# A nanobody against a bacterial HIT domain-containing protein

The target is a bacterial HIT domain-containing protein with the sequence: MNDCPFCWIAAGHLSAHHVLQDEHTLAFLDIRPATPGHTLVIPRTHARDLWDITQERHGQVAAMVHRVAALLKAALAPEGLNVRHNTGRAAGQDVPHYHVHVVPRRTGDGLRPGWTPPPAPPQELEQVLARITQAR

The starting binder is a nanobody (VHH): QVQLQESGGGLVQAGGSLRLSCAASGSISSFDMMGWYRQAPGKEREFVAAIFKEGSTGYRDSVKGRFTISRDNAKNTVYLQMNSLKPEDTAVYYCAASIVRQFRITTYWGQGTQVTVSS

Structure prediction before any mutation:
Amino acid sequence: MNDCPFCWIAAGHLSAHHVLQDEHTLAFLDIRPATPGHTLVIPRTHARDLWDITQERHGQVAAMVHRVAALLKAALAPEGLNVRHNTGRAAGQDVPHYHVHVVPRRTGDGLRPGWTPPPAPPQELEQVLARITQAR
Amino acid sequence: QVQLQESGGGLVQAGGSLRLSCAASGSISSFDMMGWYRQAPGKEREFVAAIFKEGSTGYRDSVKGRFTISRDNAKNTVYLQMNSLKPEDTAVYYCAASIVRQFRITTYWGQGTQVTVSS
């Protein structure tokens, strides 16, 4: 879209620190990295979020995420990786262009997963599953 | 606090030319993009042309080859030269300026200038 910074990067109108790219996707460094090597992977064709992206374009991004992960492992020898996407403001989406974060991790890097929630009662799980099943 | 003021609109016969100007209240070199949008009655606003900080340009397909965007950083002004005008180009033309910070776009808009192309 014309007013999307990731579309402008994909078209070459804004600079970025490119990591990898192919015909359909682009990977570049986050300018506010959570850890060294924090990479964003996007489709070149604009899609707002996970609900908007086509299955085909989603698969292309996933393939590039896998390539980026292998490259980061070879280059930076991280102890682990986080791979995540946020759809919607409630989930923390900040740019309305589908993007996947690939974040190298090390023991002691100062980042943590969220807290571990307690288990839910089985009845609550059964009720939620019934609602999901009805939407199939 | 960015103020954008368009000028150069008016009435012109089909096939004619107009040059739109957009004067900014501050340095235009600080913007990542400046451009032109237009809105015809009953239609959504649509992209026309943009010029980016590094000098690349982009155009709507229907105006390519007829319209040229340019800028003069010393005068803090962006121009849209519109040649071979058609009745379909009739619209209010808006100047826009955008800053990208932390992957967020903030866009400032002018008040618009009317362009009317008669057949």

The site centers on a short helix near the target's N terminus that carries P5, F6, W8 and I9. Target loops add D3, C4, H13, L14, I31 and R32, and strands add F28 and L40. The binder meets this surface with its three CDR loops and part of its framework. Residues are numbered sequentially along each chain, not by an antibody scheme.

All structures and outcomes here are computed rather than measured, so every effect on binding is a prediction. Each step makes one swap in the incumbent, the best design so far, and is compared with it.

## 1. S98V

Binder S98, in CDR3, only grazes target W8. Swapping it for valine is predicted to be deleterious, and serine stays. The variant has no reliable modeled pose, but a branched side chain may need more room than this position offers.

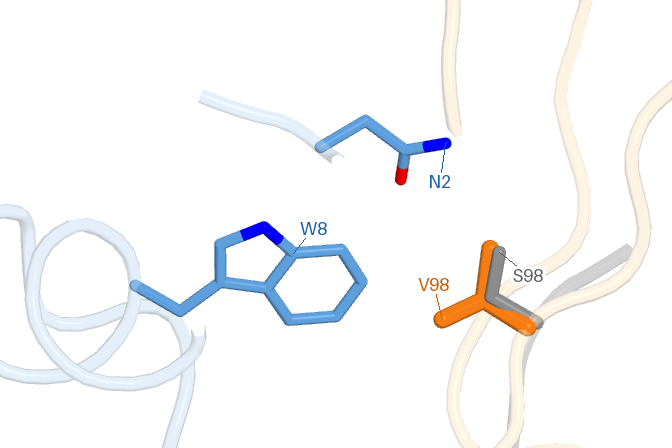
The S98V swap with target N2 and W8, showing the old side chain in gray, the new one in orange and target residues in blue. These views use one predicted model apiece and draw its polar contacts as dashes; some don't hold up in repeat predictions, and the text doesn't count them.

## 2. V100I

V100, also in CDR3, rests against target W8 and L14, and isoleucine extends it by one carbon. The variant ranks lower and is set aside. Its contacts are uncertain, though valine plausibly fills the available space already.

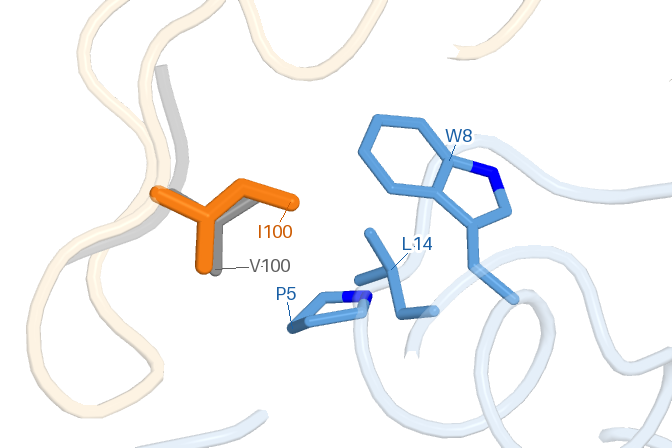
V100I with target P5, W8 and L14.

## 3. Q102E

Q102 in CDR3 lies against target R32. Glutamate keeps its shape and adds a negative charge, a swap predicted to be neutral, so the incumbent stands. E102 forms a salt bridge with R32 and touches target I31. The cost of stripping water from the charges may cancel their attraction.

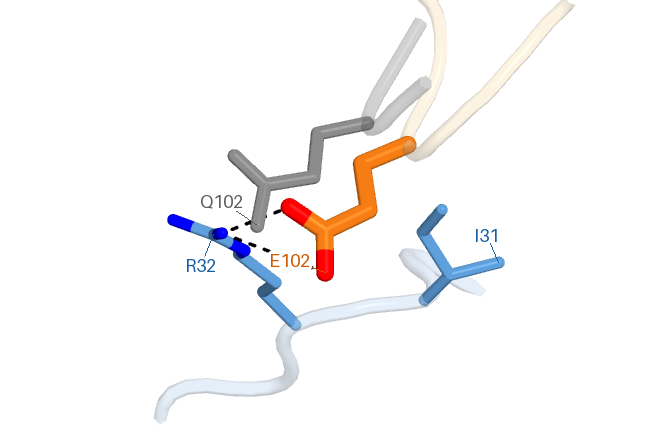
Q102E with target I31 and R32.

## 4. F52W

The ring of F52, in CDR2, contacts target W8 and H13. Enlarging it to tryptophan is predicted to weaken binding, and phenylalanine is retained. No dependable pose emerges, perhaps because the indole is too broad for the space beside these target rings.

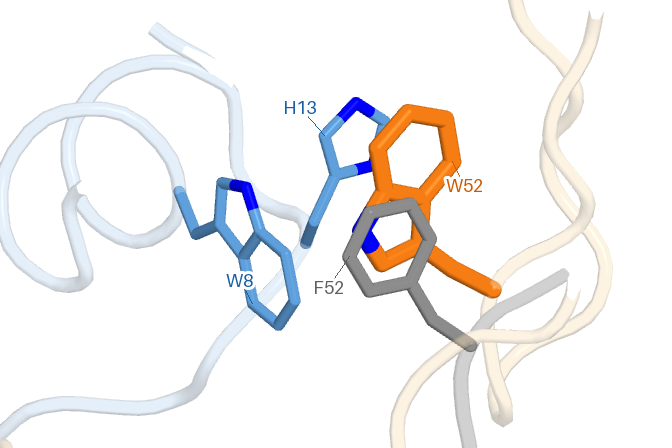
F52W with target W8 and H13.

## 5. F52L

Leucine replaces the same binder phenylalanine, offering target W8 and H13 a smaller, aliphatic partner. It ranks lower than the incumbent and is dropped. The binder's placement is unclear, but the result suggests that hydrophobicity cannot substitute for a flat ring of suitable size.

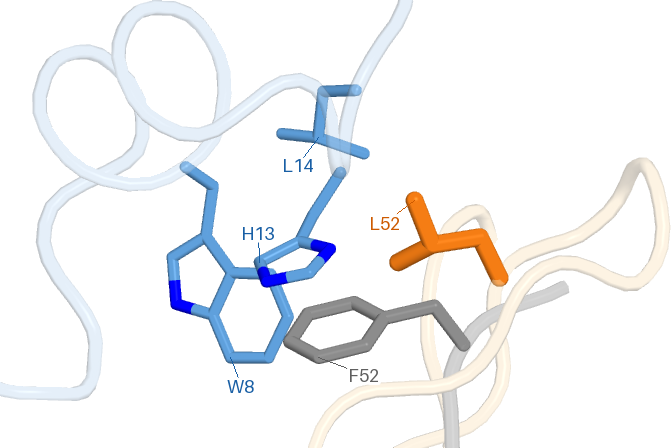
F52L with target W8, H13 and L14.

## 6. M33W

M33, in CDR1, lays its flexible side chain against target W8. A swap to tryptophan is predicted to be deleterious, leaving the incumbent in place. New contacts cannot be assigned with confidence. A rigid indole may be unable to follow the surface of W8 as methionine does.

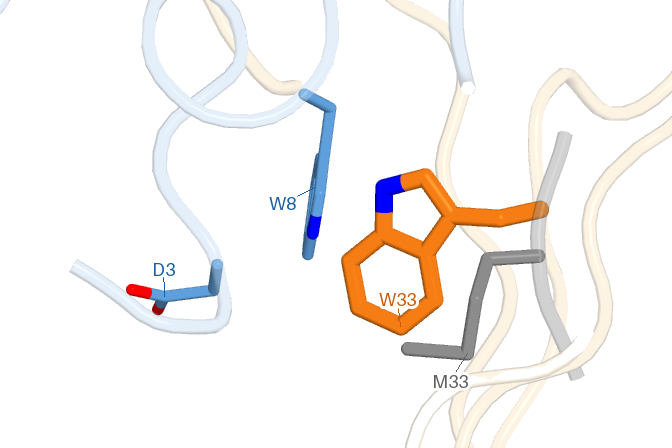
M33W with target D3 and W8.

## 7. M33S

Serine puts a short, polar side chain where binder M33 meets target W8. This variant ranks lower, so methionine stays. The modeled complex is uncertain, but serine is probably too short to preserve the nonpolar contact.

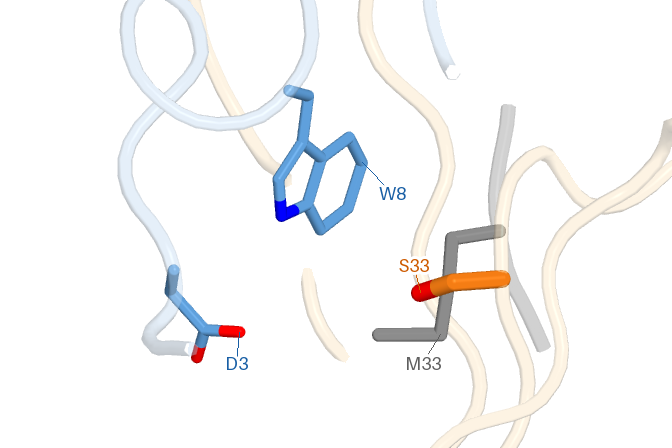
M33S with target D3 and W8.

## 8. Q102N

Asparagine keeps the amide of binder Q102, the neighbor of target R32, on a chain one methylene shorter. The swap is predicted to be beneficial and enters the incumbent. N102 still lies against R32, so the contacts do not explain the gain. A shorter side chain may lose less freedom on binding.

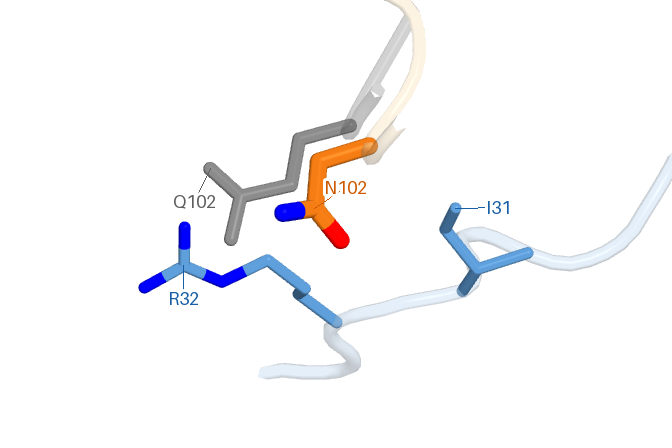
Q102N with target I31 and R32.

## 9. F52Y

Tyrosine adds a hydroxyl to the binder's F52 ring, which sits against target W8 and H13. The variant ranks far lower and is discarded. It yields no trustworthy pose. The hydroxyl may crowd the tip of the ring or become buried without a hydrogen-bond partner.

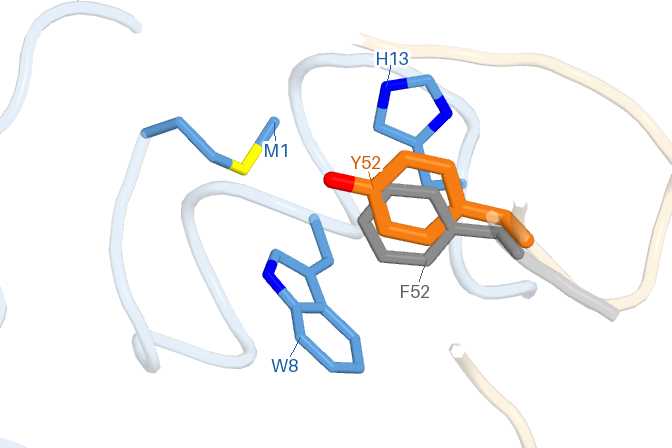
F52Y with target M1, W8 and H13.

## 10. G58D

G58, in CDR2, has no lasting contact with the target. Swapping it for aspartate is predicted to strengthen binding, and D58 joins N102 in the incumbent. The new side chain reaches target M1, and this extension of the interface may account for the gain. No salt bridge appears, so the role of the charge is unclear.

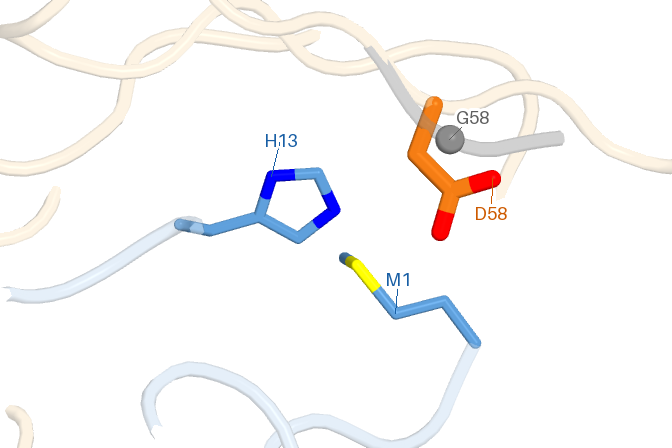
G58D with target M1 and H13.

## 11. F52I

In the current incumbent, F52 touches target M1 as well as W8 and H13. Isoleucine in its place is predicted to be strongly deleterious and is not kept. The binder cannot be placed reliably. A side chain that branches next to the backbone is probably a poor match for a space suited to a phenyl ring.

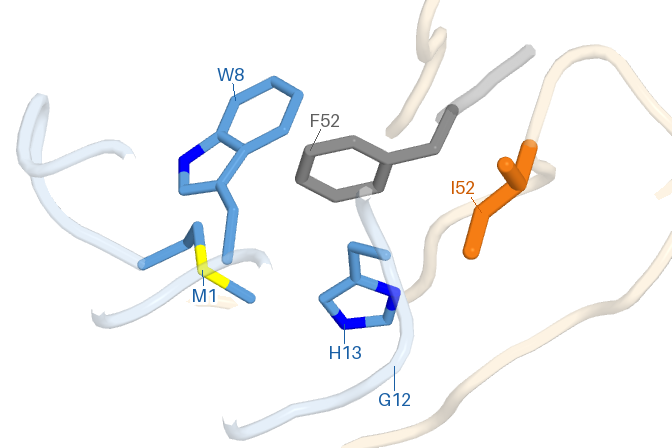
F52I with target M1, W8, G12 and H13.

## 12. S98W

Binder S98, in glancing contact with target W8, is swapped for tryptophan. The design ranks far below the incumbent, which keeps serine. No convincing pose is available, but crowding would explain why valine is unfavorable here and the much larger tryptophan more so.

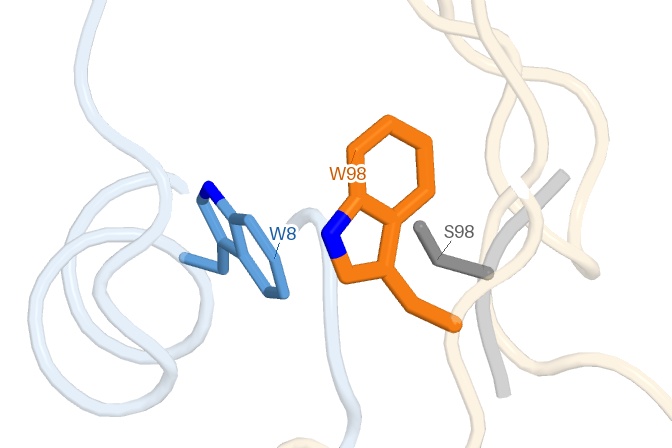
S98W with target W8.

## 13. I105H

I105, in CDR3, nestles against target D3, C4, P5 and W8 at the start of the helix. A swap to histidine is predicted to weaken binding greatly, and isoleucine remains. Although the new contacts are unresolved, a flat, polar imidazole seems unlikely to reproduce the packing of a branched hydrocarbon.

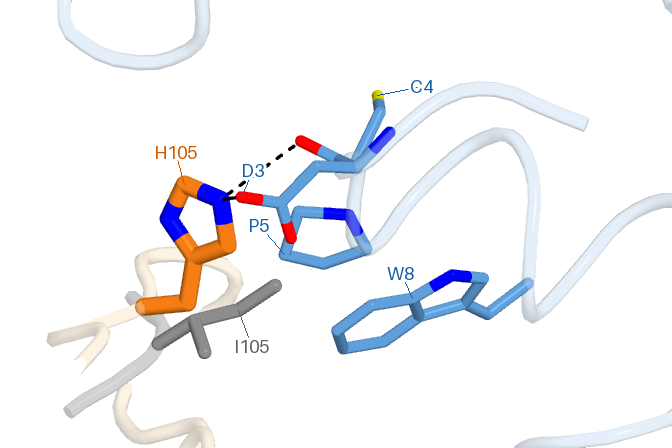
I105H with target D3, C4, P5 and W8.

## 14. F103Y

F103, in CDR3, occupies a hydrophobic pocket formed by target F6, I9, F28, I31 and L40. With tyrosine here the design ranks higher and becomes the incumbent. Y103 keeps the contacts with F6, I31 and L40, gives up those with I9 and F28, and hydrogen-bonds to the target backbone at L29 and I31. These polar partners probably repay the cost of burying the hydroxyl. The same chemical change ranks far lower at binder position 52, which shows how much a hydroxyl's value depends on its surroundings.

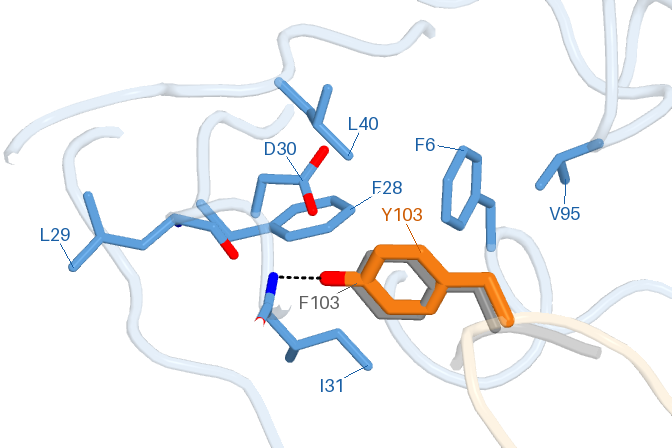
F103Y with target F6, F28, L29, I31 and L40 among the residues drawn.

## 15. M33F

Phenylalanine replaces binder M33, setting an aromatic ring where the thioether chain meets target W8. The swap is predicted to be strongly deleterious, and the incumbent is unchanged. F33 still touches W8, but the surrounding contacts shift. Binder F47 trades target M1 for W8, binder F52 trades M1 for target L14, binder D58 gains a hydrogen bond to W8, and binder V100 loses its contact with W8. The rigid ring appears to force a less favorable arrangement despite the new interactions.

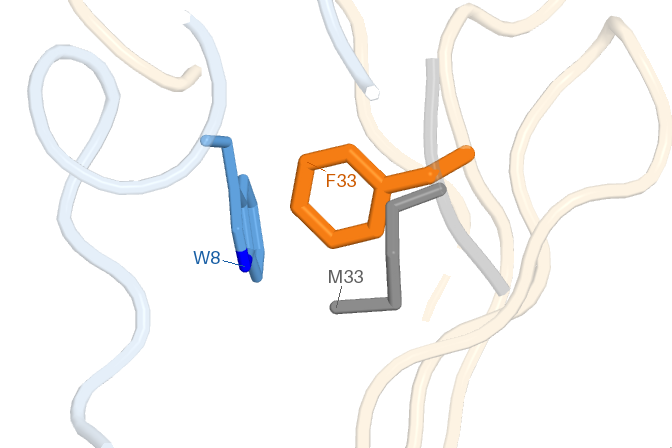
M33F with target W8.

## The resulting design

The best design carries Q102N, G58D and F103Y, and its sequence is: QVQLQESGGGLVQAGGSLRLSCAASGSISSFDMMGWYRQAPGKEREFVAAIFKEGSTDYRDSVKGRFTISRDNAKNTVYLQMNSLKPEDTAVYYCAASIVRNYRITTYWGQGTQVTVSS

It ranks far higher than the starting nanobody, and its interface is predicted with moderate confidence.

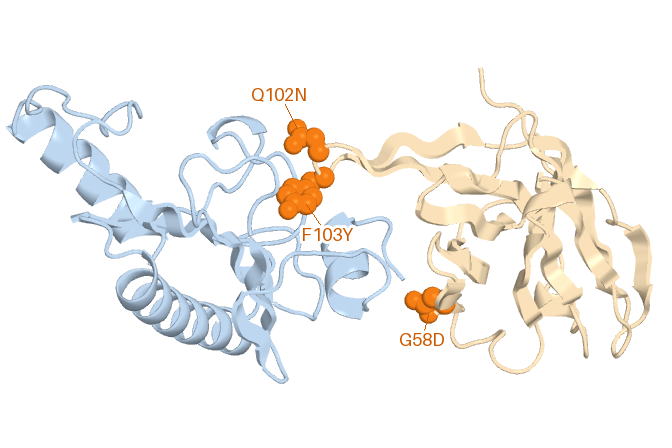
The whole final complex, with the target in pale blue, the binder in pale orange and the side chains that differ from the start as orange spheres.

## What this target wants from a binder

The predictions favor a close, largely nonpolar fit around target W8. On the binder this means a flexible methionine at 33, a plain phenyl ring at 52, a compact valine at 100 and isoleucine at 105, with a small serine nearby at 98. Every swap tried at these positions ranks lower, whether it adds bulk, removes it or changes polarity.

Away from W8, the models favor tyrosine at binder position 103, where the ring packs in the pocket and the hydroxyl can reach the target backbone. They also prefer a short amide at 102, beside target R32, and aspartate over glycine at 58, beside target M1. Binder Y37 and S56 hydrogen-bond to target D3 and H13 respectively, and framework F47 touches M1, although no swap tests these positions.

The changes to avoid, on these predictions, are larger side chains at binder positions 98 and 100, rings or a short polar residue at 33, histidine at 105, and departures from phenylalanine at 52. A new salt bridge or hydrogen bond does not by itself raise a design's rank, and the favored swaps all leave the packing around target W8 intact.